# An antibody Fv on the helical face of a phycobilisome protein

The target is a protein from Bacillaceae annotated as a phycobilisome protein, and the sequence used here may be a single domain of it. The site is a mostly helical surface on which aromatic and aliphatic side chains lie among charged and polar ones.

Target sequence: MIDIGKKYEEVISRSVKEIFVKYPELDEKFGERGRQKCYEDNVYHFQYLETSAGLGSAKVFTDYALWLNSVLVSRGMSTDHLIDNFRSIITALEAHPEVENGDKFTDHLHQAIYALEESDGTEEVDRPSL

The binder is an antibody Fv of 232 residues, made of a VH and a VL chain.

Starting design: VH: QVQLVESGAEVKKPGSSVKVSCKASGGSSGISIISWVRQAPGQGPEWMGGIIPPYDLAKYAPKFQGRVTITADDFAGTVYMELSSLRSEDTAMYYCAKLHYQPPPKGLDVWGKGTTVTVSS VL: QSVLTQPPSVSAAPGQKVTISCSGSSSDIGSNSVSWYQQLPGTAPKLLIYDNSKRASGIPDRFSGSKSGTSATLGITGLQTGDEADYYCGTVDKILPIESVFGGGTKLTVL

The predicted pose of the binder on its target:
């Protein structure tokens, strides 16, 4: 029984708050629904961080990050929004040393940011050939 | 355990439209992709399209492009498929099916029982 | 999307082994993950194999899958009468797994 949203509630809430401090236009443009979607995205991030940490492989999380970026870019978001979300989680984890596996999560988040920056651009994420 | 339930069977006239719903129930973890797959009598399954509900990102098979619309109410856990300009060859069993995203992706691992759409005069 | 080609039927005796082939192209099987589905009469398809060779939960190890180039193979050993069904290959896009393609199907008869 895993309720990831509840388990990481304080870290997720802090990350979401920081995102909307940085990008107040998101609150203006999307309102409460936008905040709730941002919260849900952060729940997904922690679900995949737990899997990645449990398997001892950053690749699980970095593959998820690259995939999610291609979905978000398809919906008109920029890669920078996802990178900043991951940075906000790292900052929140620093403020919450009680979180089990926080060091592993931070390491995997850094590797995901690196992978996103290597493939970054408004043009193409690492796509399979047609 | 995730379960998918399609709306009830429908009988339609040629030229009309049908909208079928698919309600997900049970616990879920991670991101799901919901596909609509049809199967005419004596035929194999045919992918019509799919959607990632949290992001409202839909894709369609070229054969159905322009006639099919897939939408989601992610809060309600429901996905809809609307097929317009119905013809007799659209008579089939219609399934919704779920792919749980994880690396590597698992294919369509949960299927509804299906619902029949019959197109006759 | 691409057409995946399967033999229309295969048969073997109980206890024997059978293989079912799936032929495609570099843009479908070559580039994407292959899955296999079993459809018993009157039921929805059921996932057997994903990512070319991984068994879905609860699938016994007498079901196996492999992929080489633009072809994939489902293997079934220790055939049982309950394995008599239609079998479909399919591909799922490796990066953005919304798009799916199915083969035409193979009817397995256990004699």
């Amino acid at each position: 029984m895993i309720d990831i949203g509840k388990k990481y509630e304080e870290v997720i809430s802090r990350s979401v708050k920081e995102i909307f401090v940085k990008y107040p236009e998101l609150d203006e443009k999307f309102g409460e629904r936008g905040r709730q979607k941002c919260y849900e995205d952060n729940v997904y991030h922690f679900q995949y961080l737990e899997t990645s940490a449990g398997l001892g492989s950053a690749k699980v999380f970095t593959d998820y990050a690259l995939w999610l970026n291609s979905v978000l870019v398809s919906r008109g978001m920029s890669t920078d929004h996802l990178i900043d979300n991951f940075r906000s989680i790292i900052t929140a984890l620093e403020a919450h040393p009680e979180v089990e596996n926080g060091d592993k999560f931070t390491d995997h988040l850094h590797q995901a940011i690196y992978a996103l920056e290597e493939s970054d651009g408004t043009e193409e994420v690492d796509r399979p050939s047609l | 355990q995730v379960q998918l339930v399609e709306s009830g069977a429908e009988v339609k006239k040629p030229g009309s439209s049908v909208k079928v719903s698919c309600k997900a129930s049970g616990g879920s973890s991670g991101i799901s992709i919901i596909s609509w797959v049809r199967q005419a009598p004596g035929q194999g399954p045919e992918w019509m399209g799919g959607i990632i509900p949290p992001y409202d990102l839909a894709k369609y098979a070229p054969k159905f492009q322009g006639r099919v619309t897939i939408t989601a109410d992610d809060f309600a856990g429901t996905v809809y498929m609307e097929l317009s300009s119905l013809r007799s060859e659209d008579t089939a069993m219609y399934y919704c099916a779920k792919l749980h995203y994880q690396p590597p992706p698992k294919g369509l691992d949960v299927w509804g029982k299906g619902t029949t759409v019959t197109v006759s005069s | 999307q691409s057409v995946l080609t399967q033999p229309p039927s295969v048969s073997a005796a109980p206890g024997q082994k059978v293989t079912i082939s799936c032929s495609g192209s570099s843009s479908d099987i070559g580039s994407n993950s292959v899955s296999w589905y079993q459809q018993l009469p009157g039921t929805a398809p059921k996932l057997l194999i994903y990512d070319n060779s991984k068994r879905a939960s609860g699938i016994p190890d007498r079901f196996s899958g492999s992929k080489s180039g633009t072809s994939a193979t489902l293997g079934i050993t220790g055939l049982q009468t309950g394995d008599e069904a239609d079998y479909y290959c399919g591909t799922v896009d490796k990066i953005l797994p919304i798009e799916s393609v199915f083969g035409g199907g193979t009817k397995l008869t256990v004699l």

Nothing here has been measured; every structure and every outcome is a computed prediction. Residues are numbered sequentially along each chain, not by an antibody scheme. Binder residues carry the prefix VH or VL, and residues without one belong to the target. Each mutant is made from, and compared with, the best design so far, called the reference.

In the starting model, CDR-H1 lies against target Tyr44, Gln47, Tyr48 and Trp67. CDR-H2 reaches from Lys37 and Asp41 across to Val71 and Arg75, while CDR-H3 meets Tyr48, Asp63, Tyr64 and Trp67. VL also contacts Trp67, through CDR-L3.

## CDR-H1 and CDR-H2 against the helices

The swap VH S29L is predicted to make the Fv bind the target worse. VH Ser29 only grazes target Gln47, and the leucine adds similarly faint contact with Met1 and Ile2. The larger hydrophobic side chain seems to find nowhere to bury itself, though these contacts do not clearly explain the loss. The starting design remains the reference.

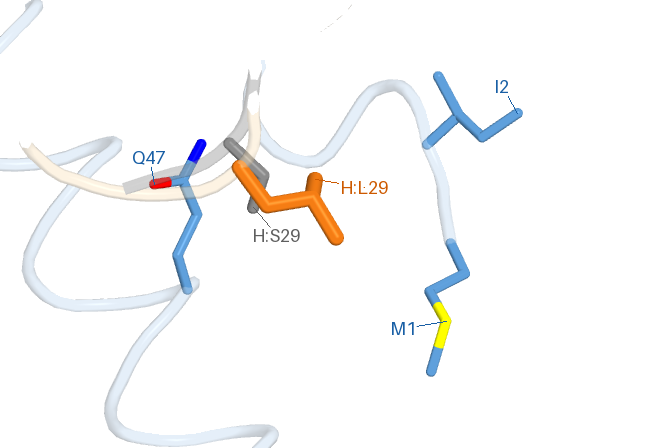
VH S29L beside target Met1, Ile2 and Gln47, with the old side chain in gray, the new one in orange and the target's residues in blue. Each close-up shows one of several predicted models, with close polar atoms joined by dashes; a bond that most other predictions lack is treated as absent in the text.

In this binder, VH G30D sharply reduces predicted binding. VH Gly30 makes a backbone hydrogen bond to target Gln47, whereas the aspartate mutant cannot be placed reliably on the target. Glycine allows close approach and unusual backbone angles, and a charged side chain may be incompatible with either. The glycine stays.

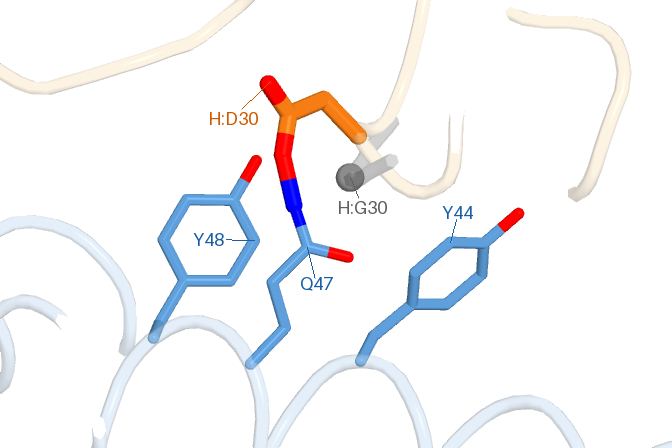
VH G30D with target Tyr44, Gln47 and Tyr48.

The modelled complex between the target and the VH Y55N mutant is far less tight than that of the reference. VH Tyr55 hydrogen-bonds to target Asp41, rests against Asp41, Leu68, Val71 and Leu72, and makes a backbone hydrogen bond to Arg75. With asparagine, no dependable binding arrangement emerges. Asparagine can form hydrogen bonds, but it probably lacks both the reach to serve Asp41 and the ring to cover the aliphatic patch. The swap is dropped.

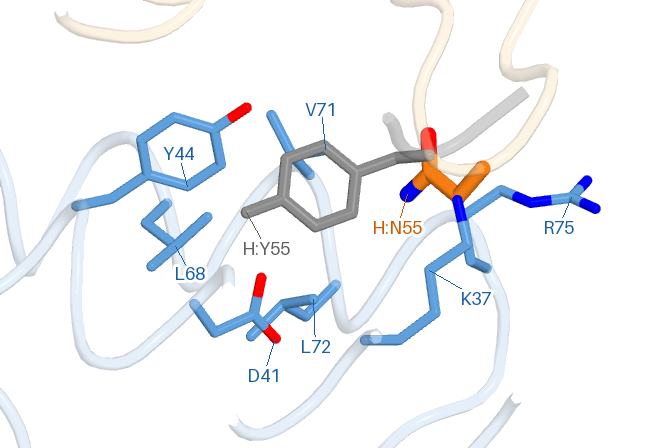
VH Y55N laid onto the earlier design's pose, among target Lys37, Asp41, Tyr44, Leu68, Val71, Leu72 and Arg75.

The VH P54D mutant's predicted affinity for the target decreases. VH Pro54 sits against target Tyr44 and makes a backbone hydrogen bond to Lys37. Aspartate keeps both interactions and adds a hydrogen bond to Tyr44, so the contacts alone do not account for the result. The new bond may be too little to repay the loss of proline's rigidity or the cost of stripping water from a carboxylate. Proline is retained.

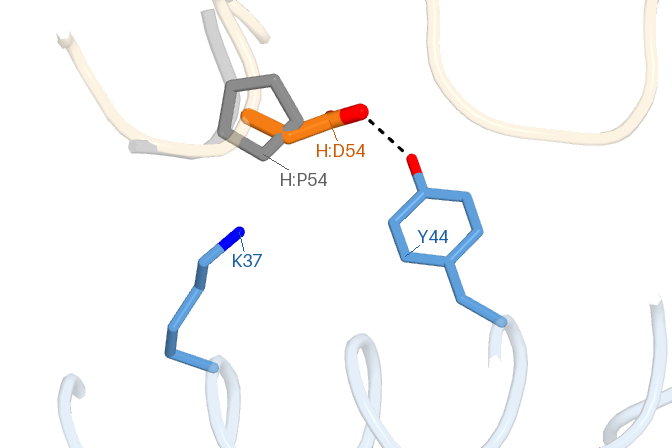
VH P54D next to target Lys37 and Tyr44.

VH I52L is expected to make the Fv a worse binder. Isoleucine and leucine both lie against target Trp67 and Val71, but in the mutant the nearby VH Leu57 loses its packing with Ser74. Moving the branch point of the side chain may shift how the loop sits, even though size and hydrophobicity are conserved. The reference is unchanged.

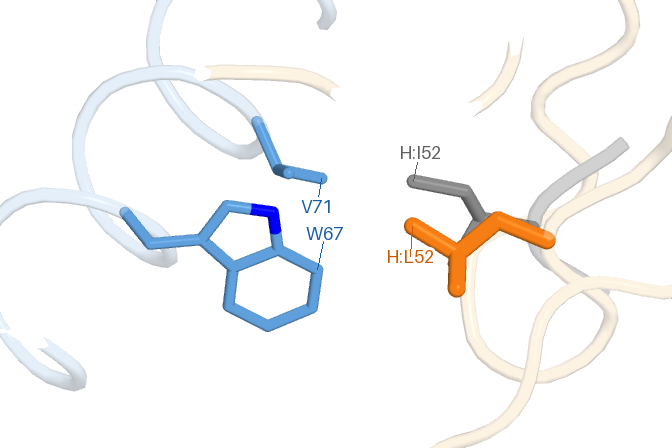
VH I52L with target Trp67 and Val71.

In this Fv, VH G30S greatly reduces computed binding. The backbone hydrogen bond from VH Gly30 to target Gln47 disappears, and serine merely brushes Tyr44, Gln47 and Tyr48. Since a small neutral residue is very costly too, charge alone is unlikely to explain the aspartate result. The position appears to need glycine's compactness or backbone freedom, and glycine is kept.

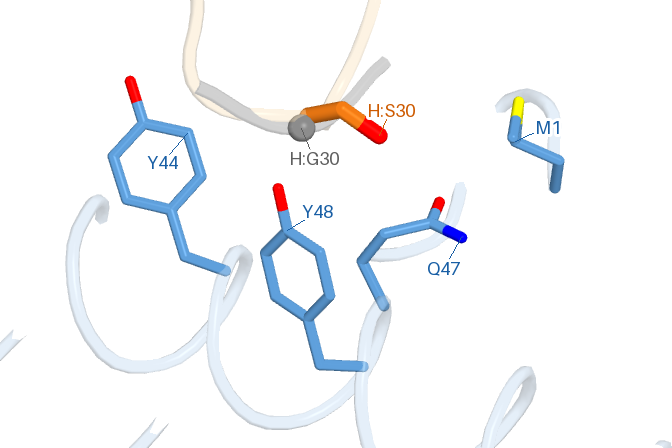
VH G30S near target Met1, Tyr44, Gln47 and Tyr48.

## The CDR3 loops of VL and VH

The complex with the VL I95T mutant is predicted to be tighter than that with the reference. VL Ile95, in CDR-L3, makes only glancing contact with target Trp67, Ser70 and Asp126, and threonine keeps just the light touch on Trp67. No new contact explains the gain. A smaller, more polar residue may simply suit a position where isoleucine finds little to pack against. This mutant becomes the reference.

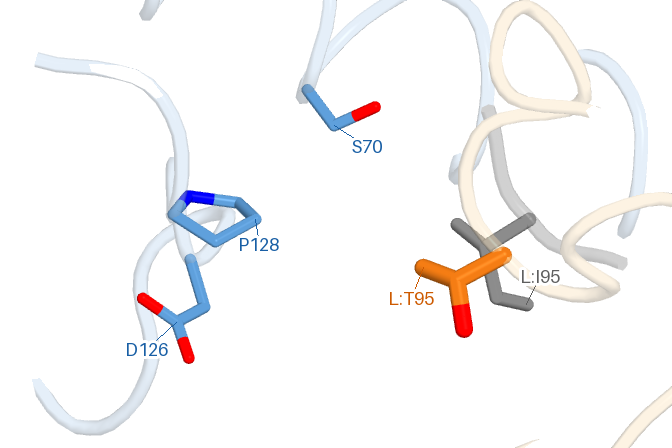
VL I95T with target Ser70, Asp126 and Pro128.

The VH Y101F mutant's predicted affinity is roughly maintained. VH Tyr101, in CDR-H3, nestles among target Tyr48, Tyr64 and Trp67, makes a backbone hydrogen bond to Tyr48, and also hydrogen-bonds to the backbone of Asp63. Phenylalanine lacks the hydroxyl and loses the bond to Asp63, but preserves the rest. In this background, the ring seems to do most of the work. With no gain from the swap, the reference keeps tyrosine.

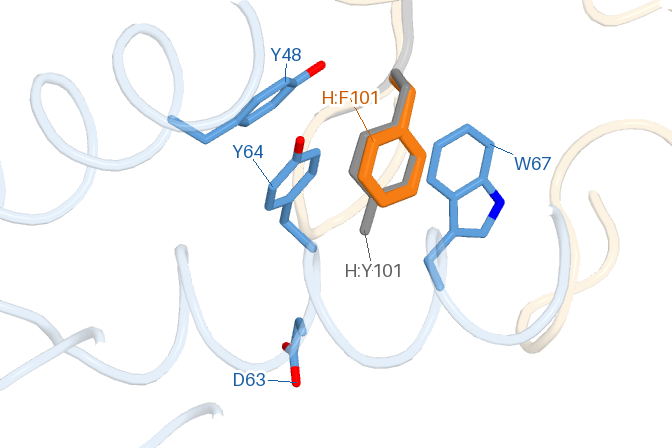
VH Y101F among target Tyr48, Asp63, Tyr64 and Trp67.

VH H100T is predicted to make the Fv bind the target better. VH His100 only skims target Tyr48, and threonine has no persistent contact with the target at all. The benefit is therefore presumably indirect: a small, beta-branched residue might help CDR-H3 hold the adjacent VH Tyr101 in place. The swap is carried forward with VL I95T in the new reference.

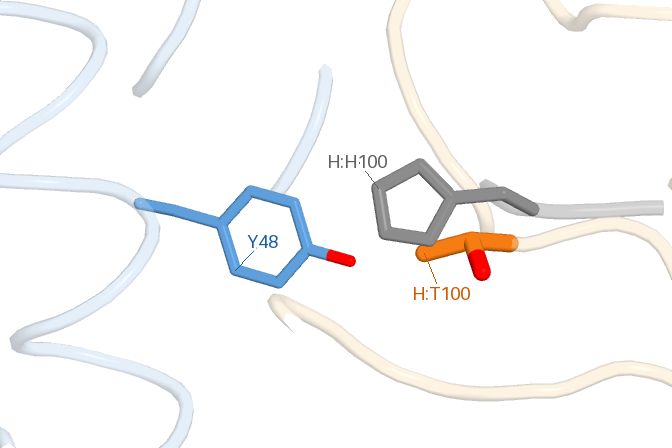
VH H100T beside target Tyr48.

## The surface around target Trp67 and Val71

In the updated binder, VH Y55N again cuts predicted binding severely. The tyrosine of the reference still hydrogen-bonds to target Asp41, covers Leu68, Val71 and Leu72, and bonds through its backbone to Arg75. The asparagine mutant once more has no well-defined position on the target. The gains in the CDR3 loops apparently cannot make up for this part of CDR-H2, and the tyrosine stays.

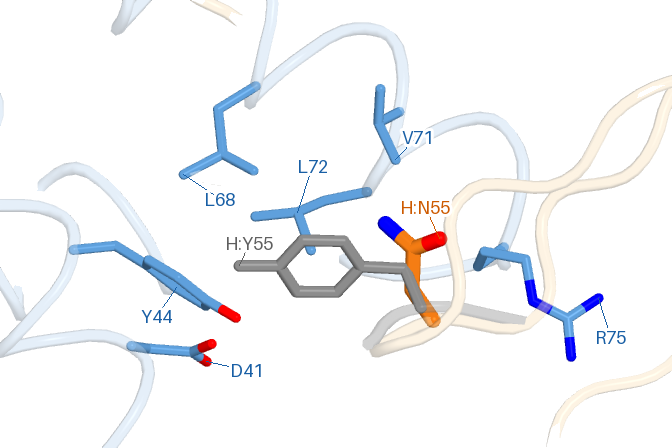
VH Y55N superimposed on the earlier design's pose, with target Asp41, Tyr44, Leu68, Val71, Leu72 and Arg75.

The modelled complex with the VH I52V mutant is less tight than that with the reference. Where VH Ile52 presses against target Trp67 and Val71, valine scarcely reaches Trp67 and loses Val71. Valine keeps the beta branch but is one carbon smaller. Taken with the leucine mutant, this suggests that both reach and shape matter here. Isoleucine is retained.

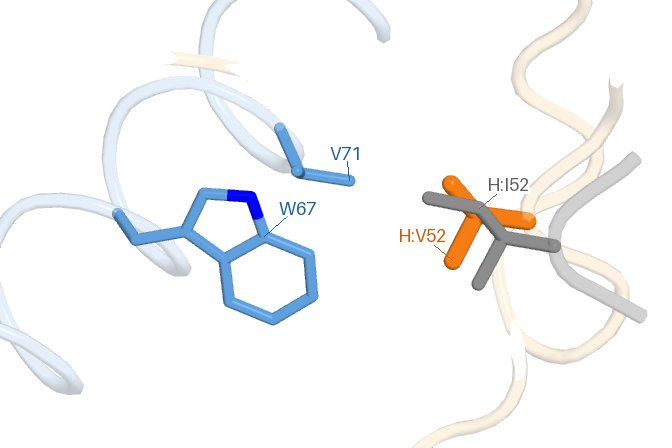
VH I52V next to target Trp67 and Val71.

The VH Y101K mutant's computed affinity falls steeply. The reference tyrosine fits among target Tyr48, Tyr64 and Trp67 and bonds to the Asp63 backbone, but the lysine mutant yields no trustworthy model of the complex. Although lysine can interact favorably with aromatic rings, a flexible charged chain is probably a poor substitute for the flat surface that tyrosine and phenylalanine share. The swap is discarded.

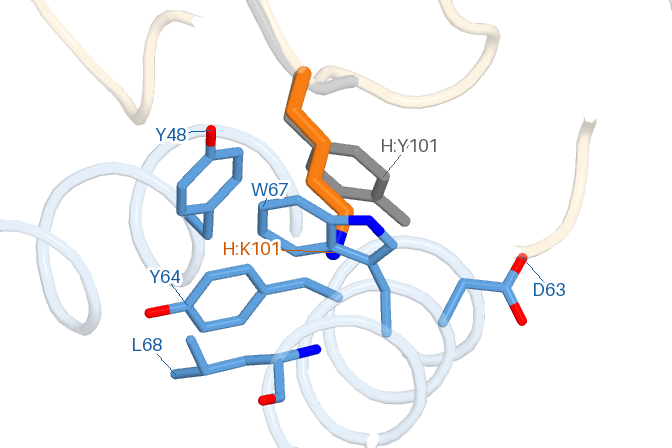
VH Y101K laid onto the earlier design's pose, with target Tyr48, Asp63, Tyr64, Trp67 and Leu68.

VH I52H is expected to make the Fv bind far worse. Isoleucine offers a nonpolar surface to target Trp67 and Val71, while with histidine the placement of the Fv becomes uncertain. A flat, polar imidazole departs from isoleucine in chemistry as well as shape, which may be why it costs more than leucine or valine. The reference stands.

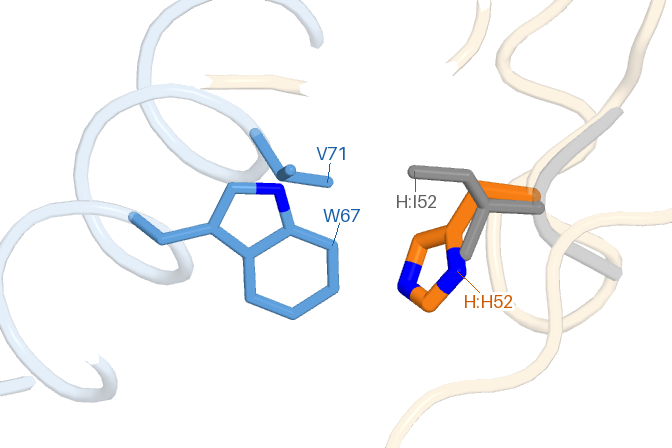
VH I52H superimposed on the earlier design's pose, beside target Trp67 and Val71.

In this binder, VH P103F reduces predicted binding. VH Pro103, in CDR-H3, rests on target Val60 and Asp63, whereas phenylalanine, despite its size, makes only marginal contact with Asp63. Proline's compact ring and constrained backbone may hold this part of the loop close to the target. The swap is not kept.

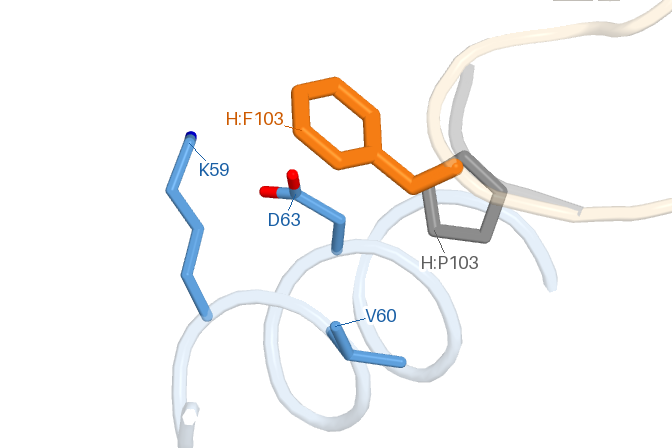
VH P103F near target Lys59, Val60 and Asp63.

The complex with the VH L57E mutant is predicted to be much weaker than that with the reference. VH Leu57, in CDR-H2, lies along target Val71, Ser74 and Arg75, and the glutamate mutant settles into no reliable arrangement. A nearby arginine might seem to invite a salt bridge, but leucine probably uses the nonpolar stem of that side chain together with Val71, a surface ill suited to a carboxylate. Leucine stays.

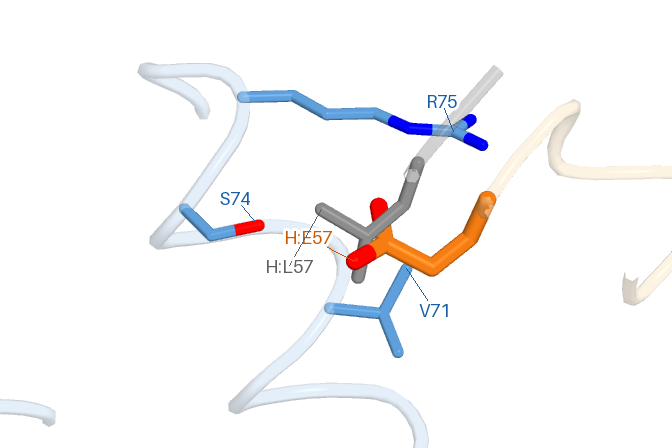
VH L57E with target Val71, Ser74 and Arg75.

When VH Y101F is made in the reference that now carries VH Thr100, predicted affinity decreases. As before, phenylalanine keeps the packing with target Tyr48, Tyr64 and Trp67 and the backbone bond to Tyr48, while giving up the bond to Asp63. This time VH Ile31 also loses its packing against Tyr48. The hydroxyl may help to position the surrounding aromatic cluster, though the earlier neutral result suggests that its value depends on context. Tyrosine is retained.

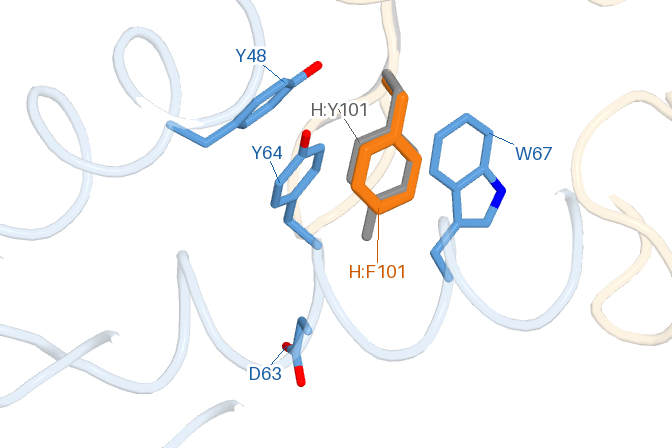
VH Y101F with target Tyr48, Asp63, Tyr64 and Trp67.

VL P97Y is predicted to make the Fv bind the target better. VL Pro97 leans on target Trp67, and the tyrosine that replaces it hardly contacts that residue. The new interactions appear next door, where VL Leu96 gains a backbone hydrogen bond to Trp67 and packs against Ser70 and Val71. Replacing the proline plausibly lets CDR-L3 rearrange and bring the leucine onto the helix. This mutant becomes the reference.

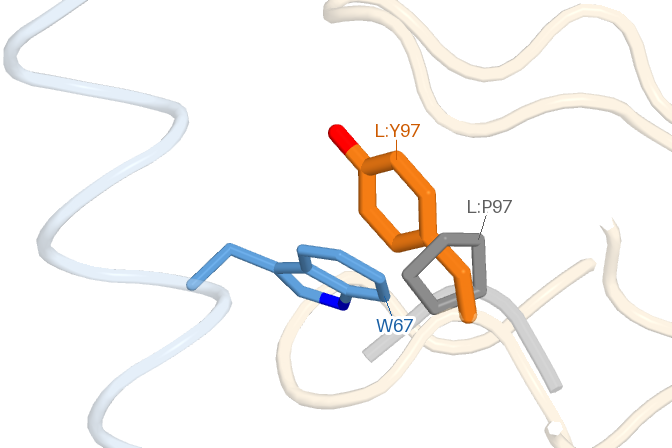
VL P97Y beside target Trp67.

## The assembled interface

The best design overall combines VL I95T, VH H100T and VL P97Y. It is predicted to bind far better than the starting design, and its interface is modelled with confidence.

Final design: VH: QVQLVESGAEVKKPGSSVKVSCKASGGSSGISIISWVRQAPGQGPEWMGGIIPPYDLAKYAPKFQGRVTITADDFAGTVYMELSSLRSEDTAMYYCAKLTYQPPPKGLDVWGKGTTVTVSS VL: QSVLTQPPSVSAAPGQKVTISCSGSSSDIGSNSVSWYQQLPGTAPKLLIYDNSKRASGIPDRFSGSKSGTSATLGITGLQTGDEADYYCGTVDKTLYIESVFGGGTKLTVL

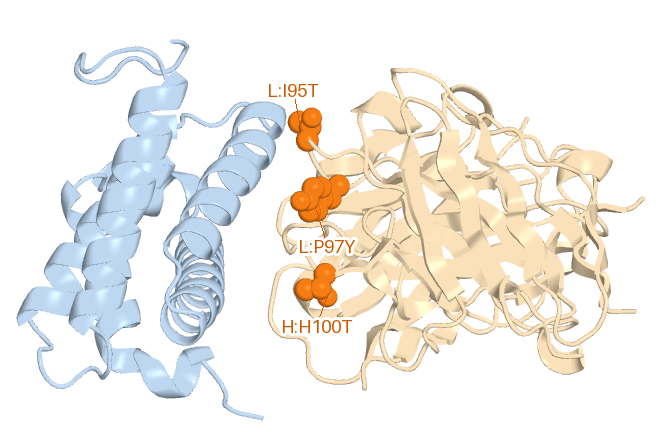
The whole final complex, with the target in pale blue, the binder in pale orange and the side chains that differ from the start as orange spheres.

The predictions favor a binder that covers target Tyr44, Tyr48, Tyr64, Trp67 and Val71 with closely fitted nonpolar and aromatic groups. Tyrosine is preferred at VH 55, where it combines aliphatic packing with a hydrogen bond to Asp41. VH 101 calls for an aromatic ring, with tyrosine the safer choice; in the final model it bonds to the backbones of Asp63 and Tyr64. Around these, the models favor isoleucine at VH 52, leucine at VH 57, glycine at VH 30 and proline at VH 54 and VH 103. VH Ile31 also lies against the target's aromatic residues, and framework VH Asp74 sits near the like charge of Glu40, but no mutant tests either.

The predicted gains come from the CDR3 loops, through side chains that themselves contact the target little or not at all: threonine at VL 95 and VH 100, and tyrosine at VL 97, which appears to bring VL Leu96 into the interface. The predictions disfavor replacing the main packing residues with charged or small polar ones, altering the shape of VH Ile52, giving VH 30 a side chain, and adding hydrophobic bulk at VH 29 or VH 103.